# Antibody variants against a YwqK family antitoxin

The target is a toxin-antitoxin system YwqK family antitoxin from Flavobacteriales.

Target sequence: MTIVTRKFKKYYLFVISLVMMSCANELEDSQVTEEKECLNCNDIFLDPMYNHFYTTDRTEPFTGKCRSYNKEGVVILEKNFENGKQEGEHLEYYDDGTLKAEWHFRKGRQHGDLKGFLPDGTLKYHTIYYKGDLDSTIYP

Starting Fv, with heavy chain (HC) and light chain (LC) each numbered sequentially: VH: EVQLVQSGAEVKKPGESLRISCKGSGYDITIGWISWVRQMPGKGLEWMGRIYPGYSYTNYSPSFQGHVTLSADKSISTAYLQWSSLKASDTAIYYCARMQTPQTTDFDSWGQGTLVTVSS VL: DIQMTQSPSSLSASVGDRVTITCRASQSVYSDLNWYQQKPGKAPKLLIYADDDLESGVPSRFSGRLSGTDFTLTISSLQPEDFATYYCQQSDGSTFTFGQGTKVEIK

Modelled complex:
């Protein structure tokens, strides 16, 4: 994947480069105090042997953060994992980097707010999940 | 609310085929797995296999591989357990159970069970 | 093939007693252990998932705990409706394994 060769306008190339390096910088900055990794989500896969998410280079369940990028290098997806299961925030973005959706997980079950947004930032929907089940609808 | 509703009890003879069903409601069955669990009379629980209806991906217990077939029709939110040739030892109650997401390992919602009796 | 060994296989207890059931895998490291209750003539019901998380609607007298390689289900004060068979369950690769069950009988 070549970030520099992507079909972006000049200023998007700078943003893409900074965003792509975010995972590496975050790992570097947190090496003393953080135990979590930040990887490309394309390197995280569900291993049906243990029903957990792993990296391609590891045999233990993944703990850390991953990001996916569009062809232009813009972050379009961010997931958090604890012991091979989604934990905490799951963020989706439009191709221009604007927040599209916010999900929450606990031990692989959906838990907490689910919010969706239109490209202009307007709230499209807001629901609450509890231990995997729809608890309530806040909006619409 | 989440519900799994199974087809009714069956009485069959050895060598006959059978397909039983599990209809999910109150959630999208394509977001996780449907497992099948056997309970022979007076015995414990045995996991048979699971299907991911979103992609029709299946895993089988080694004990049941080649003996049963799992399938799903996502357009009607239904999973199926099928035998091509029943044996008397297939007499049991069969449960379907939901696994909420691809990464969960628990069975959080269960069907009521389907009694299958195979006798000569 | 990994087996789950539950102990005891059966027990008798009085209402109000503290009951502990233990589950151990025969080999291999497992990430999660789940507990189910099954009453006669009924489908199993999830009690505890992911080692120690209580399923929605399950009374707080039920708890799960990991201690070393042993997983325990505890009922802090046994009630008449807790008469049932209890199963642990864990994954082993692309397969899932139940313990043989513990029958809890009320004296």
């Amino acid at each position: 994947m070549t970030i520099v060769t992507r079909k972006f306008k000049k200023y998007y190339l700078f943003v893409i480069s900074l965003v792509m390096m975010s995972c590496a910088n975050e790992l570097e900055d947190s090496q003393v105090t953080e135990e979590k990794e930040c990887l490309n989500c394309n390197d995280i896969f569900l291993d049906p042997m243990y029903n957990h998410f792993y990296t391609t280079d590891r045999t233990e369940p993944f703990t850390g953060k991953c990001r996916s990028y569009n062809k232009e290098g813009v972050v379009i997806l961010e997931k958090n994992f604890e012991n091979g299961k989604q934990e905490g925030e799951h963020l989706e973005y439009y191709d221009d980097g604007t927040l599209k959706a916010e999900w929450h997980f606990r031990k692989g079950r959906q838990h907490g707010d689910l919010k969706g947004f239109l490209p202009d930032g307007t709230l499209k929907y807001h629901t609450i999940y509890y231990k995997g089940d729809l608890d309530s609808t806040i909006y619409p | 609310e989440v519900q799994l509703v199974q087809s009714g009890a069956e009485v069959k003879k050895p060598g006959e085929s059978l397909r039983i069903s599990c209809k999910g409601s109150g959630y999208d069955i394509t977001i996780g797995w449907i497992s099948w669990v056997r309970q022979m009379p007076g015995k414990g629980l045995e996991w048979m296999g699971r299907i991911y209806p979103g992609y029709s991906y299946t895993n089988y217990s080694p004990s049941f591989q080649g003996h049963v077939t799992l399938s799903a029709d996502k357009s009607i939110s239904t999973a199926y357990l099928q035998w091509s040739s029943l044996k008397a030892s297939d007499t049991a109650i069969y449960y379907c159970a939901r696994m909420q997401t691809p990464q969960t390992t628990d069975f959080d919602s269960w069907g009521q069970g389907t009694l299958v009796t195979v006798s000569s | 093939d990994i087996q789950m060994t539950q102990s005891p296989s059966s027990l008798s207890a009085s209402v109000g007693d503290r009951v502990t059931i233990t589950c151990r895998a025969s080999q291999s490291v497992y990430s999660d252990l789940n507990w189910y209750q099954q009453k006669p003539g009924k489908a199993p019901k999830l009690l505890i998932y992911a080692d120690d998380d209580l399923e929605s609607g399950v009374p707080s007298r039920f708890s799960g705990r990991l201690s070393g390689t042993d997983f325990t289900l505890t009922i802090s004060s046994l009630q008449p409706e807790d008469f049932a068979t209890y199963y642990c369950q864990q994954s082993d690769g692309s397969t899932f394994t139940f313990g043989q069950g513990t029958k809890v009988e009320i004296k």

Every structure here is computed, and every statement about binding is a prediction, not a measurement.

## Mutant 1

HC Tyr57Pro/Thr105Ile with LC Ser31Ala ranks lower than the starting design, which serves as the reference. Neither antibody can be placed on the target with confidence, so contacts cannot explain the difference. The swaps remove hydroxyl-bearing side chains from CDR-H2, CDR-H3 and CDR-L1, and none is kept.

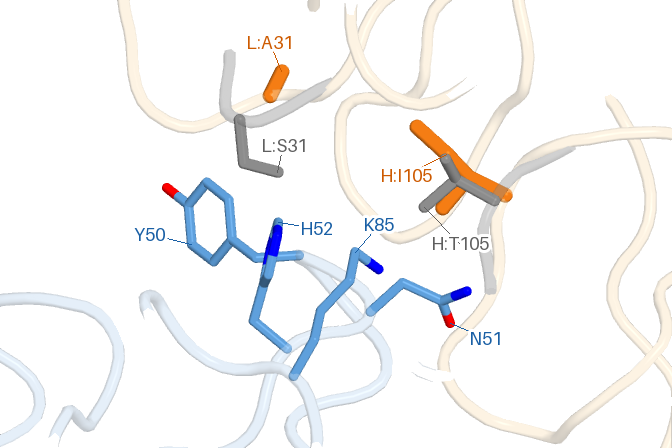
HC Thr105Ile and LC Ser31Ala are shown with target Tyr50, Asn51, His52 and Lys85, with old side chains in gray, new ones in orange and target residues in blue. Only one of the repeated predictions is pictured each time, with dashes for its possible hydrogen bonds; some don't hold up in repeat predictions, and the text doesn't count them.

## Mutant 2

With LC Ser31Ala/Asp32Leu/Ser94Arg, predicted affinity decreases. CDR-L1 loses a negative charge and CDR-L3 gains a positive one, but the binding position remains too uncertain to link either to the result. The reference is unchanged.

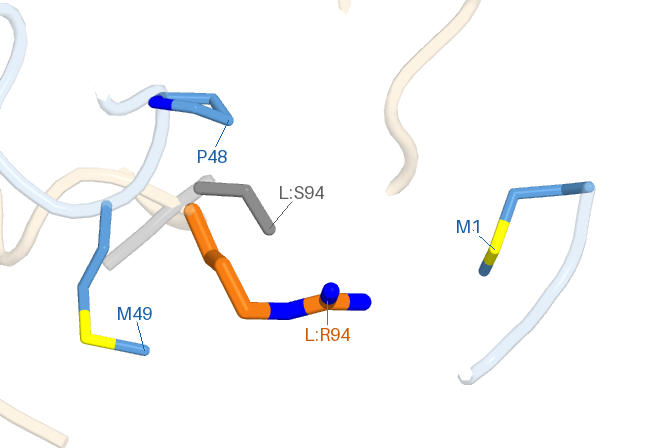
LC Ser94Arg is shown with target Met1, Pro48 and Met49, with the old antibody overlaid on the new pose.

## Mutant 3

The single swap LC Leu54Tyr ranks lower. It puts a larger, aromatic side chain into CDR-L2, and without a reliable model of the complex the reason for the drop is unknown. Leucine stays.

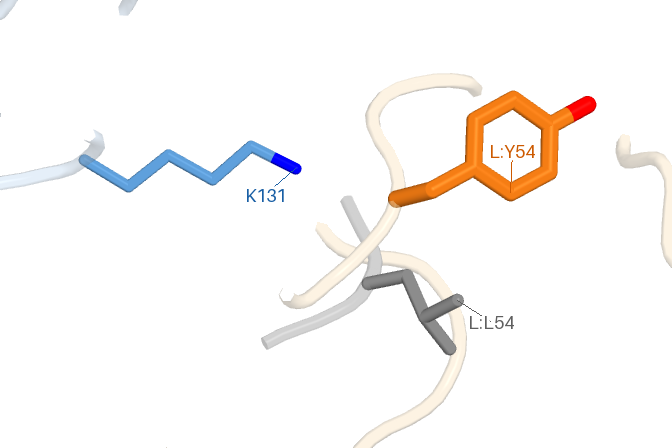
LC Leu54Tyr is shown with target Lys131.

## Mutant 4

Predicted affinity decreases for LC Asp32Tyr/Ser56Asp/Phe96Gly. The swaps touch every LC CDR, adding a ring in the first, adding a charge in the second and removing a ring from the third. Docking is still unresolved, so no swap can be singled out, and the starting design remains the reference.

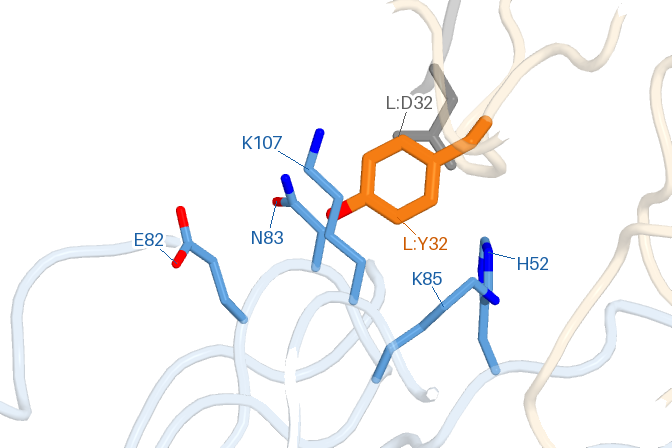
LC Asp32Tyr is shown with target His52, Glu82, Asn83, Lys85 and Lys107.

## Mutant 5

LC Asp92Gly brings a large increase in predicted affinity and becomes the reference. The antibody now has a well-defined position on the target, although the new glycine in CDR-L3 only grazes target His52.

So faint a contact is unlikely to account for the gain. Glycine has no side chain and allows unusual backbone angles, so it may remove an obstruction or let the loop settle, enabling other residues to bind.

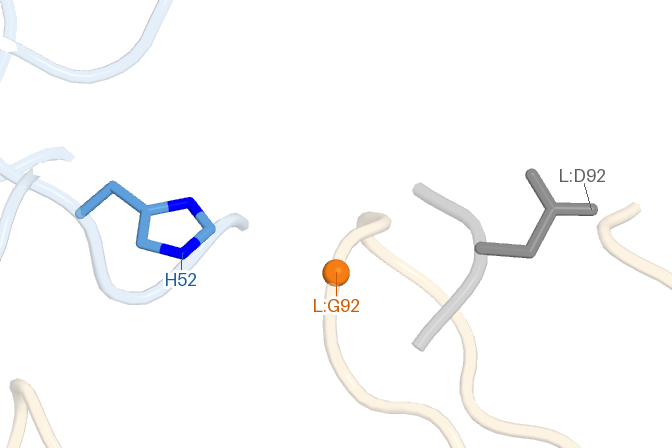
LC Asp92Gly is shown with target His52, with the old antibody overlaid on the new pose.

## Mutant 6

HC Ile31Leu/Tyr55Asp with LC Ser94Gly ranks far lower and is set aside. Neither HC position holds a stable target contact before or after. In CDR-L3, LC Ser94 rests against target Tyr50, whereas the glycine forms a backbone-to-backbone hydrogen bond with target Met49.

The antibody also shifts. HC Trp33 loses its hydrogen bond to the target Pro48 backbone and its packing against target Met49, and HC Arg50 loses its bond to that methionine's backbone. These losses plausibly outweigh the new bond.

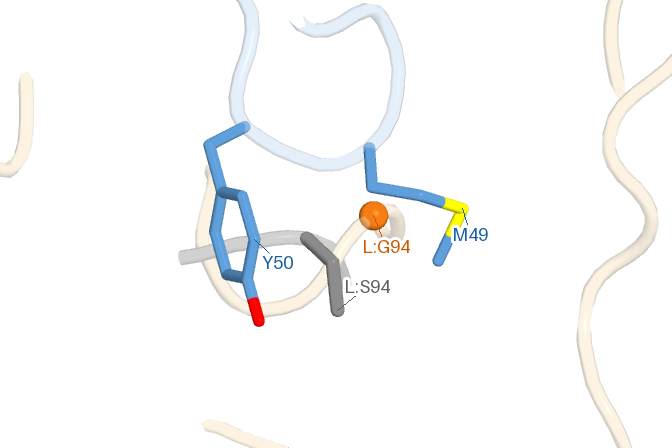
LC Ser94Gly is shown with target Met49 and Tyr50.

## Mutant 7

For HC Tyr55Asp with LC Ser94Gly/Thr95Val, predicted affinity decreases, leaving the reference in place. HC position 55 and LC position 95 have no lasting target contact in either form, and LC Gly94 only brushes target Met49 and Tyr50.

HC Arg50 gains a hydrogen bond to the target Pro48 backbone, and the HC Thr104 backbone gains one to target Asn51. However, HC Trp33 again loses its hold on target Pro48 and Met49, and HC Asn59 leaves that methionine too. A looser fit around this loop may explain the decline.

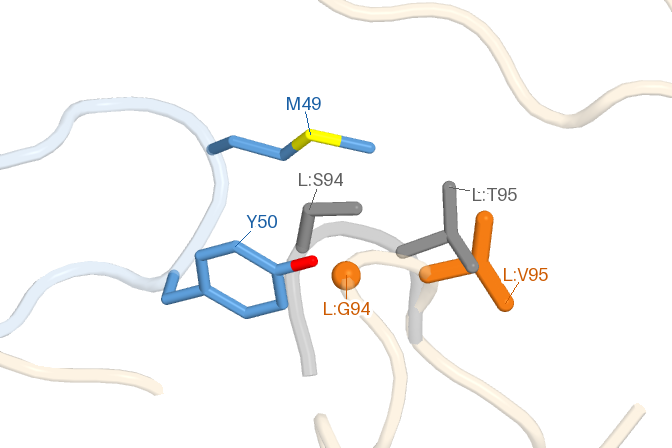
LC Ser94Gly/Thr95Val is shown with target Met49 and Tyr50, with the old antibody overlaid on the new pose.

## Mutant 8

HC Trp33Pro/Tyr55Asp with LC Ser94Gly ranks higher, and all these swaps enter the reference. In CDR-H1, HC Trp33 lay against target Pro48 and Met49 and hydrogen-bonded to the Pro48 backbone, while the proline makes no steady contact. HC Asp55 and LC Gly94 behave as in mutant 7.

CDR-H2 takes over: HC Arg50 and Tyr52 gain hydrogen bonds to the target Pro48 backbone, and HC Arg50 packs against target Met49. Meanwhile, HC Asn59 leaves that methionine and HC Gln103 loses a backbone bond to target Lys85.

Mutants 6 and 7 share the other two swaps, which points toward HC Trp33Pro, perhaps because removing the bulky ring gives CDR-H2 room. It is never tested alone, so this remains an inference.

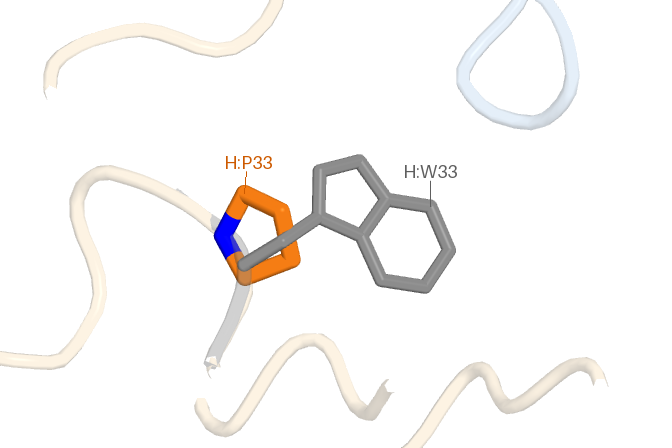
HC Trp33Pro is shown with the old antibody overlaid on the new pose, and no target residue is near enough to draw.

## Mutant 9

HC Arg50Trp/Pro102Tyr with LC Glu55Thr sharply decreases predicted affinity and is dropped. HC Arg50 hydrogen-bonded to target Asn51 and to the backbone of target Pro48 and Met49. Tryptophan, rigid and poorer in hydrogen-bond donors, merely skims target Pro48 and Asn51, and HC Tyr52 loses its contacts with both.

HC Tyr102 preserves the proline's contacts with target Leu46 and Asn51. LC Thr55, being neutral, gives up the glutamate's salt bridge to target Arg109, although HC Asp108 forms another. The broken CDR-H2 network is a likely cause, but the swaps cannot be separated.

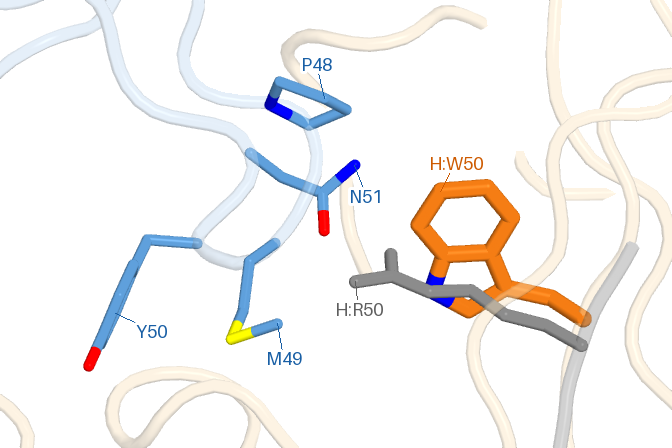
HC Arg50Trp is shown with target Pro48, Met49, Tyr50 and Asn51.

## Mutant 10

HC Met99Ser/Pro102Val/Asp106Tyr ranks far below the reference and is not kept. In the reference CDR-H3, HC Met99 packs against target Asn51, HC Pro102 contacts target Leu46 and Asn51, and HC Asp106 forms a salt bridge with target Arg109. The mutant has no dependable docking position. Losing both the proline's rigidity and the charge pair could be responsible.

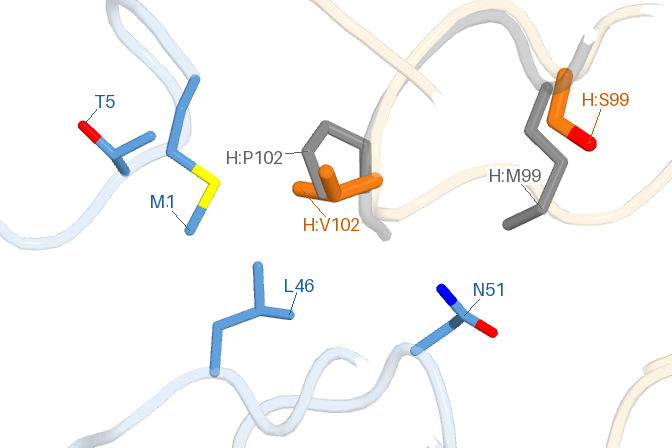
HC Met99Ser/Pro102Val is shown with target Met1, Thr5, Leu46 and Asn51.

## Mutant 11

Predicted affinity decreases steeply with HC Thr101His and LC Tyr49Asp/Ala50Tyr, so the reference stands. HC Thr101 hydrogen-bonded to the target Gly108 backbone, which histidine hardly reaches. LC Tyr49, a framework residue, packed against target Arg109 and Lys131, and aspartate forms salt bridges with them instead. LC Tyr50 keeps the alanine's contacts with target Lys107 and adds packing against target Lys85.

Elsewhere, new hydrogen bonds appear, but HC Arg50, Met99 and Gln100 lose packing against target Met49, Asn51 and Arg109, respectively. Exposed salt bridges compete with water and may be a poor exchange for close packing.

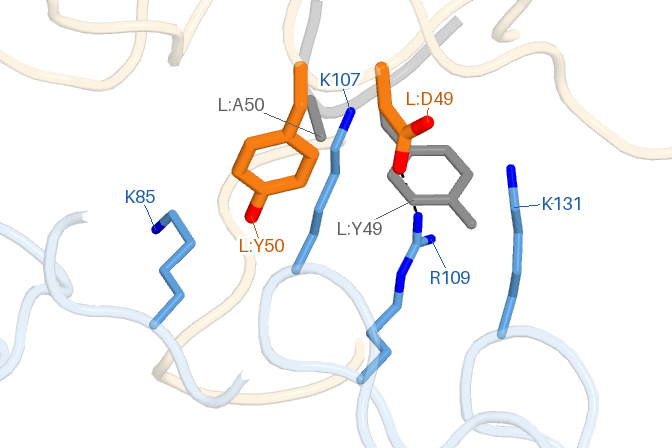
LC Tyr49Asp/Ala50Tyr is shown with target Lys85, Lys107, Arg109 and Lys131.

## Mutant 12

HC Gln100Arg with LC Leu33Phe/Asp51Ala increases predicted affinity, and the whole set is carried into the reference. HC Gln100, in CDR-H3, packed against target Arg109. Arginine keeps that contact, adds packing and a hydrogen bond to the backbone at target Gly132, and forms a salt bridge with target Asp133. These gains appear to offset the like charge of target Arg109 nearby.

Neither LC position engages the target steadily before or after, though either could act indirectly. HC Gln103 regains its backbone bond to target Lys85, HC Thr104 packs against target Arg109 and LC Asp32 against target His52, while HC Met99 leaves target Asn51.

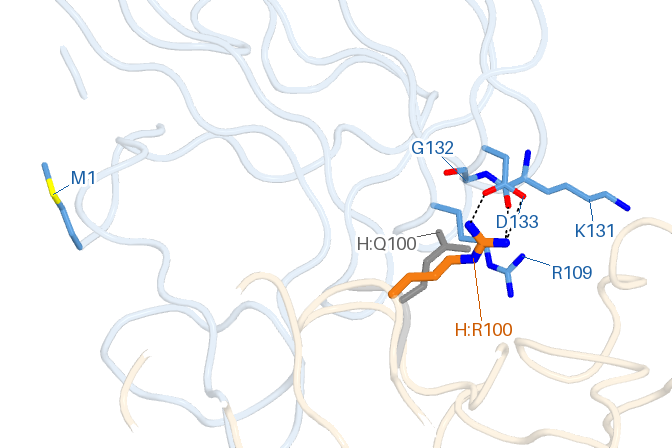
HC Gln100Arg is shown with target Met1, Arg109, Lys131, Gly132 and Asp133.

## Mutant 13

HC Tyr57Asp with LC Tyr49Arg/Gly93Phe ranks much lower and is discarded. The swaps remove the rings that lay against target Pro48 (HC Tyr57) and target Arg109 (LC Tyr49), and add bulk where LC Gly93 lightly touched target Tyr50. The complex can no longer be modelled confidently, so lost packing, charge repulsion and crowding all remain possible causes.

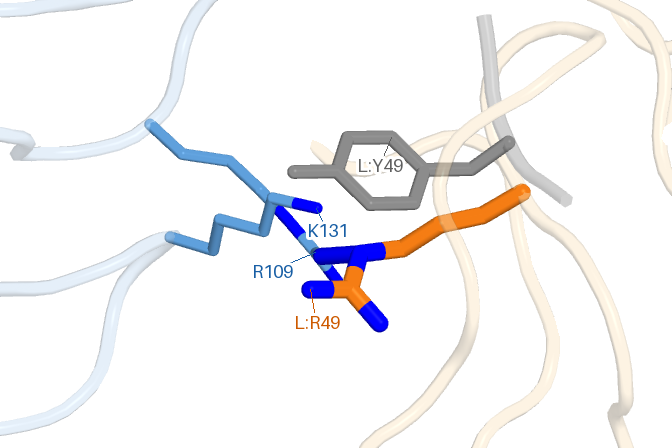
LC Tyr49Arg is shown with target Arg109 and Lys131.

## Mutant 14

HC Arg100Asn alone decreases predicted affinity, so arginine is retained. Short, neutral asparagine keeps none of the contacts with target Arg109, Gly132 and Asp133, and LC Asp53 also loses its packing against target Lys107. This isolated swap suggests that reach and positive charge are useful here, and it supports a role for the arginine in mutant 12.

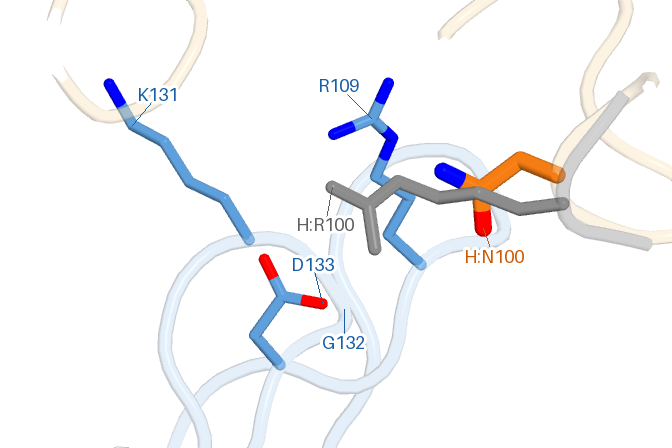
HC Arg100Asn is shown with target Arg109, Lys131, Gly132 and Asp133.

## Mutant 15

LC Tyr30Trp/Glu55Leu/Gly92Arg produces a large decrease in predicted affinity, and the reference holds. LC Tyr30 packed against target Pro61, whereas tryptophan just grazes target Asn83. LC Arg92 now occupies that contact with target Pro61 and hydrogen-bonds to target Asn83. LC Leu55 cannot keep the salt bridge to target Arg109, and HC Asp108 again forms one.

Despite some new HC contacts, HC Arg50 loses its bond to target Pro48, HC Arg100 its packing against target Arg109, and HC Gln103 its bond to target Lys85. Bulk at LC position 92 may disturb the wider fit, consistent with mutant 5, though the other swaps could contribute.

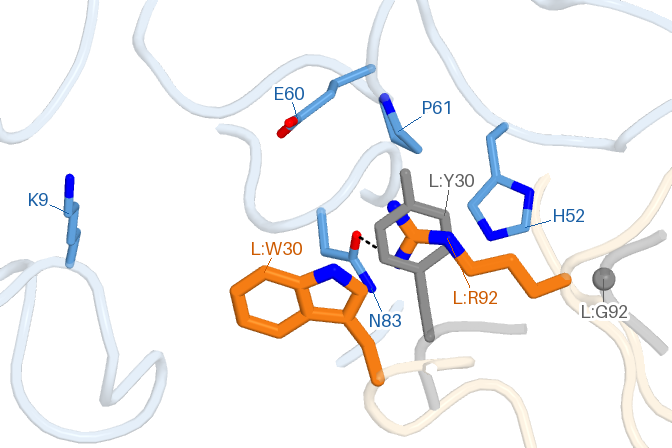
LC Tyr30Trp/Gly92Arg is shown with target Lys9, His52, Glu60, Pro61 and Asn83.

## Mutant 16

HC Tyr57Val with LC Asp32Lys/Tyr49Gln ranks far lower and is not adopted. In the reference, LC Asp32 hydrogen-bonds to target His52 and forms a salt bridge with target Lys85, which a lysine would be expected to repel. The tyrosines facing target Pro48 and Arg109 are also removed. With no trustworthy placement for the mutant, these explanations stay tentative.

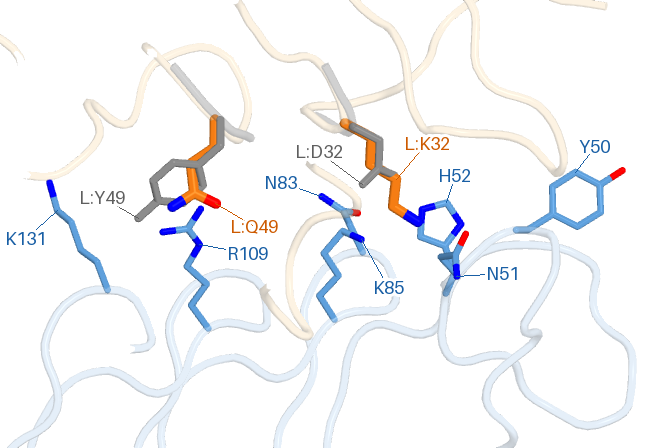
LC Asp32Lys/Tyr49Gln is shown with target Tyr50, Asn51, His52, Asn83, Lys85, Arg109 and Lys131, with the mutant overlaid on the earlier design's pose.

## The resulting design

Mutant 12 is the best overall, with a confidently modelled interface and much higher predicted affinity than the start. It carries HC Trp33Pro/Tyr55Asp/Gln100Arg and LC Leu33Phe/Asp51Ala/Asp92Gly/Ser94Gly.

Final sequence: VH: EVQLVQSGAEVKKPGESLRISCKGSGYDITIGPISWVRQMPGKGLEWMGRIYPGDSYTNYSPSFQGHVTLSADKSISTAYLQWSSLKASDTAIYYCARMRTPQTTDFDSWGQGTLVTVSS VL: DIQMTQSPSSLSASVGDRVTITCRASQSVYSDFNWYQQKPGKAPKLLIYAADDLESGVPSRFSGRLSGTDFTLTISSLQPEDFATYYCQQSGGGTFTFGQGTKVEIK

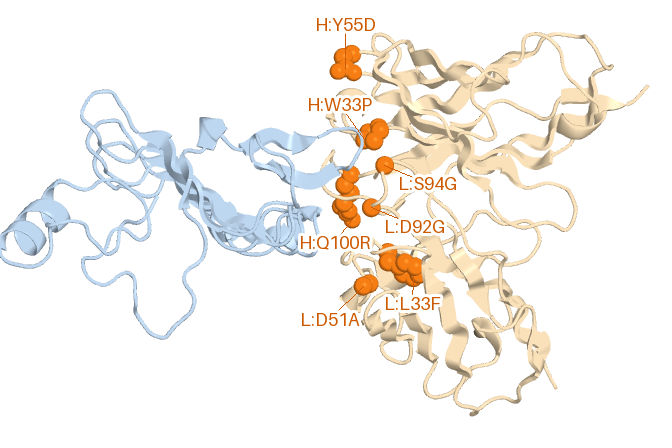
The whole final complex is shown with the target in pale blue, the antibody in pale orange and side chains that differ from the start as orange spheres.

## What the predictions favor

Around target Pro48, Met49 and Asn51, the predictions favor hydrogen-bond donors and aromatic packing, supplied by HC Arg50, Tyr52 and Tyr57. In CDR-H3, HC Pro102 rests against target Leu46, and HC Gln103 packs against target Phe53, Gln86 and Gly108 while hydrogen-bonding to target Lys85 and Gln86. HC position 100 does best with a long, positive side chain that reaches target Asp133.

The target's basic residues are met by acids. LC Asp32 pairs with target Lys85, LC Asp52 with target Lys107, and LC Asp53 with target Arg106 and Lys107. LC Glu55 and HC Asp106 pair with target Arg109, which also lies against the ring of LC Tyr49.

Room matters too: the predictions favor glycine at LC position 92 and, less certainly, proline over tryptophan at HC position 33. They argue against adding bulk at LC positions 92 and 93, replacing HC Arg50, HC Tyr57 or LC Tyr49, and removing the acids that face target Lys85 and Arg109. These warnings rest mostly on combined swaps, so they are firmer as a pattern than for any single position.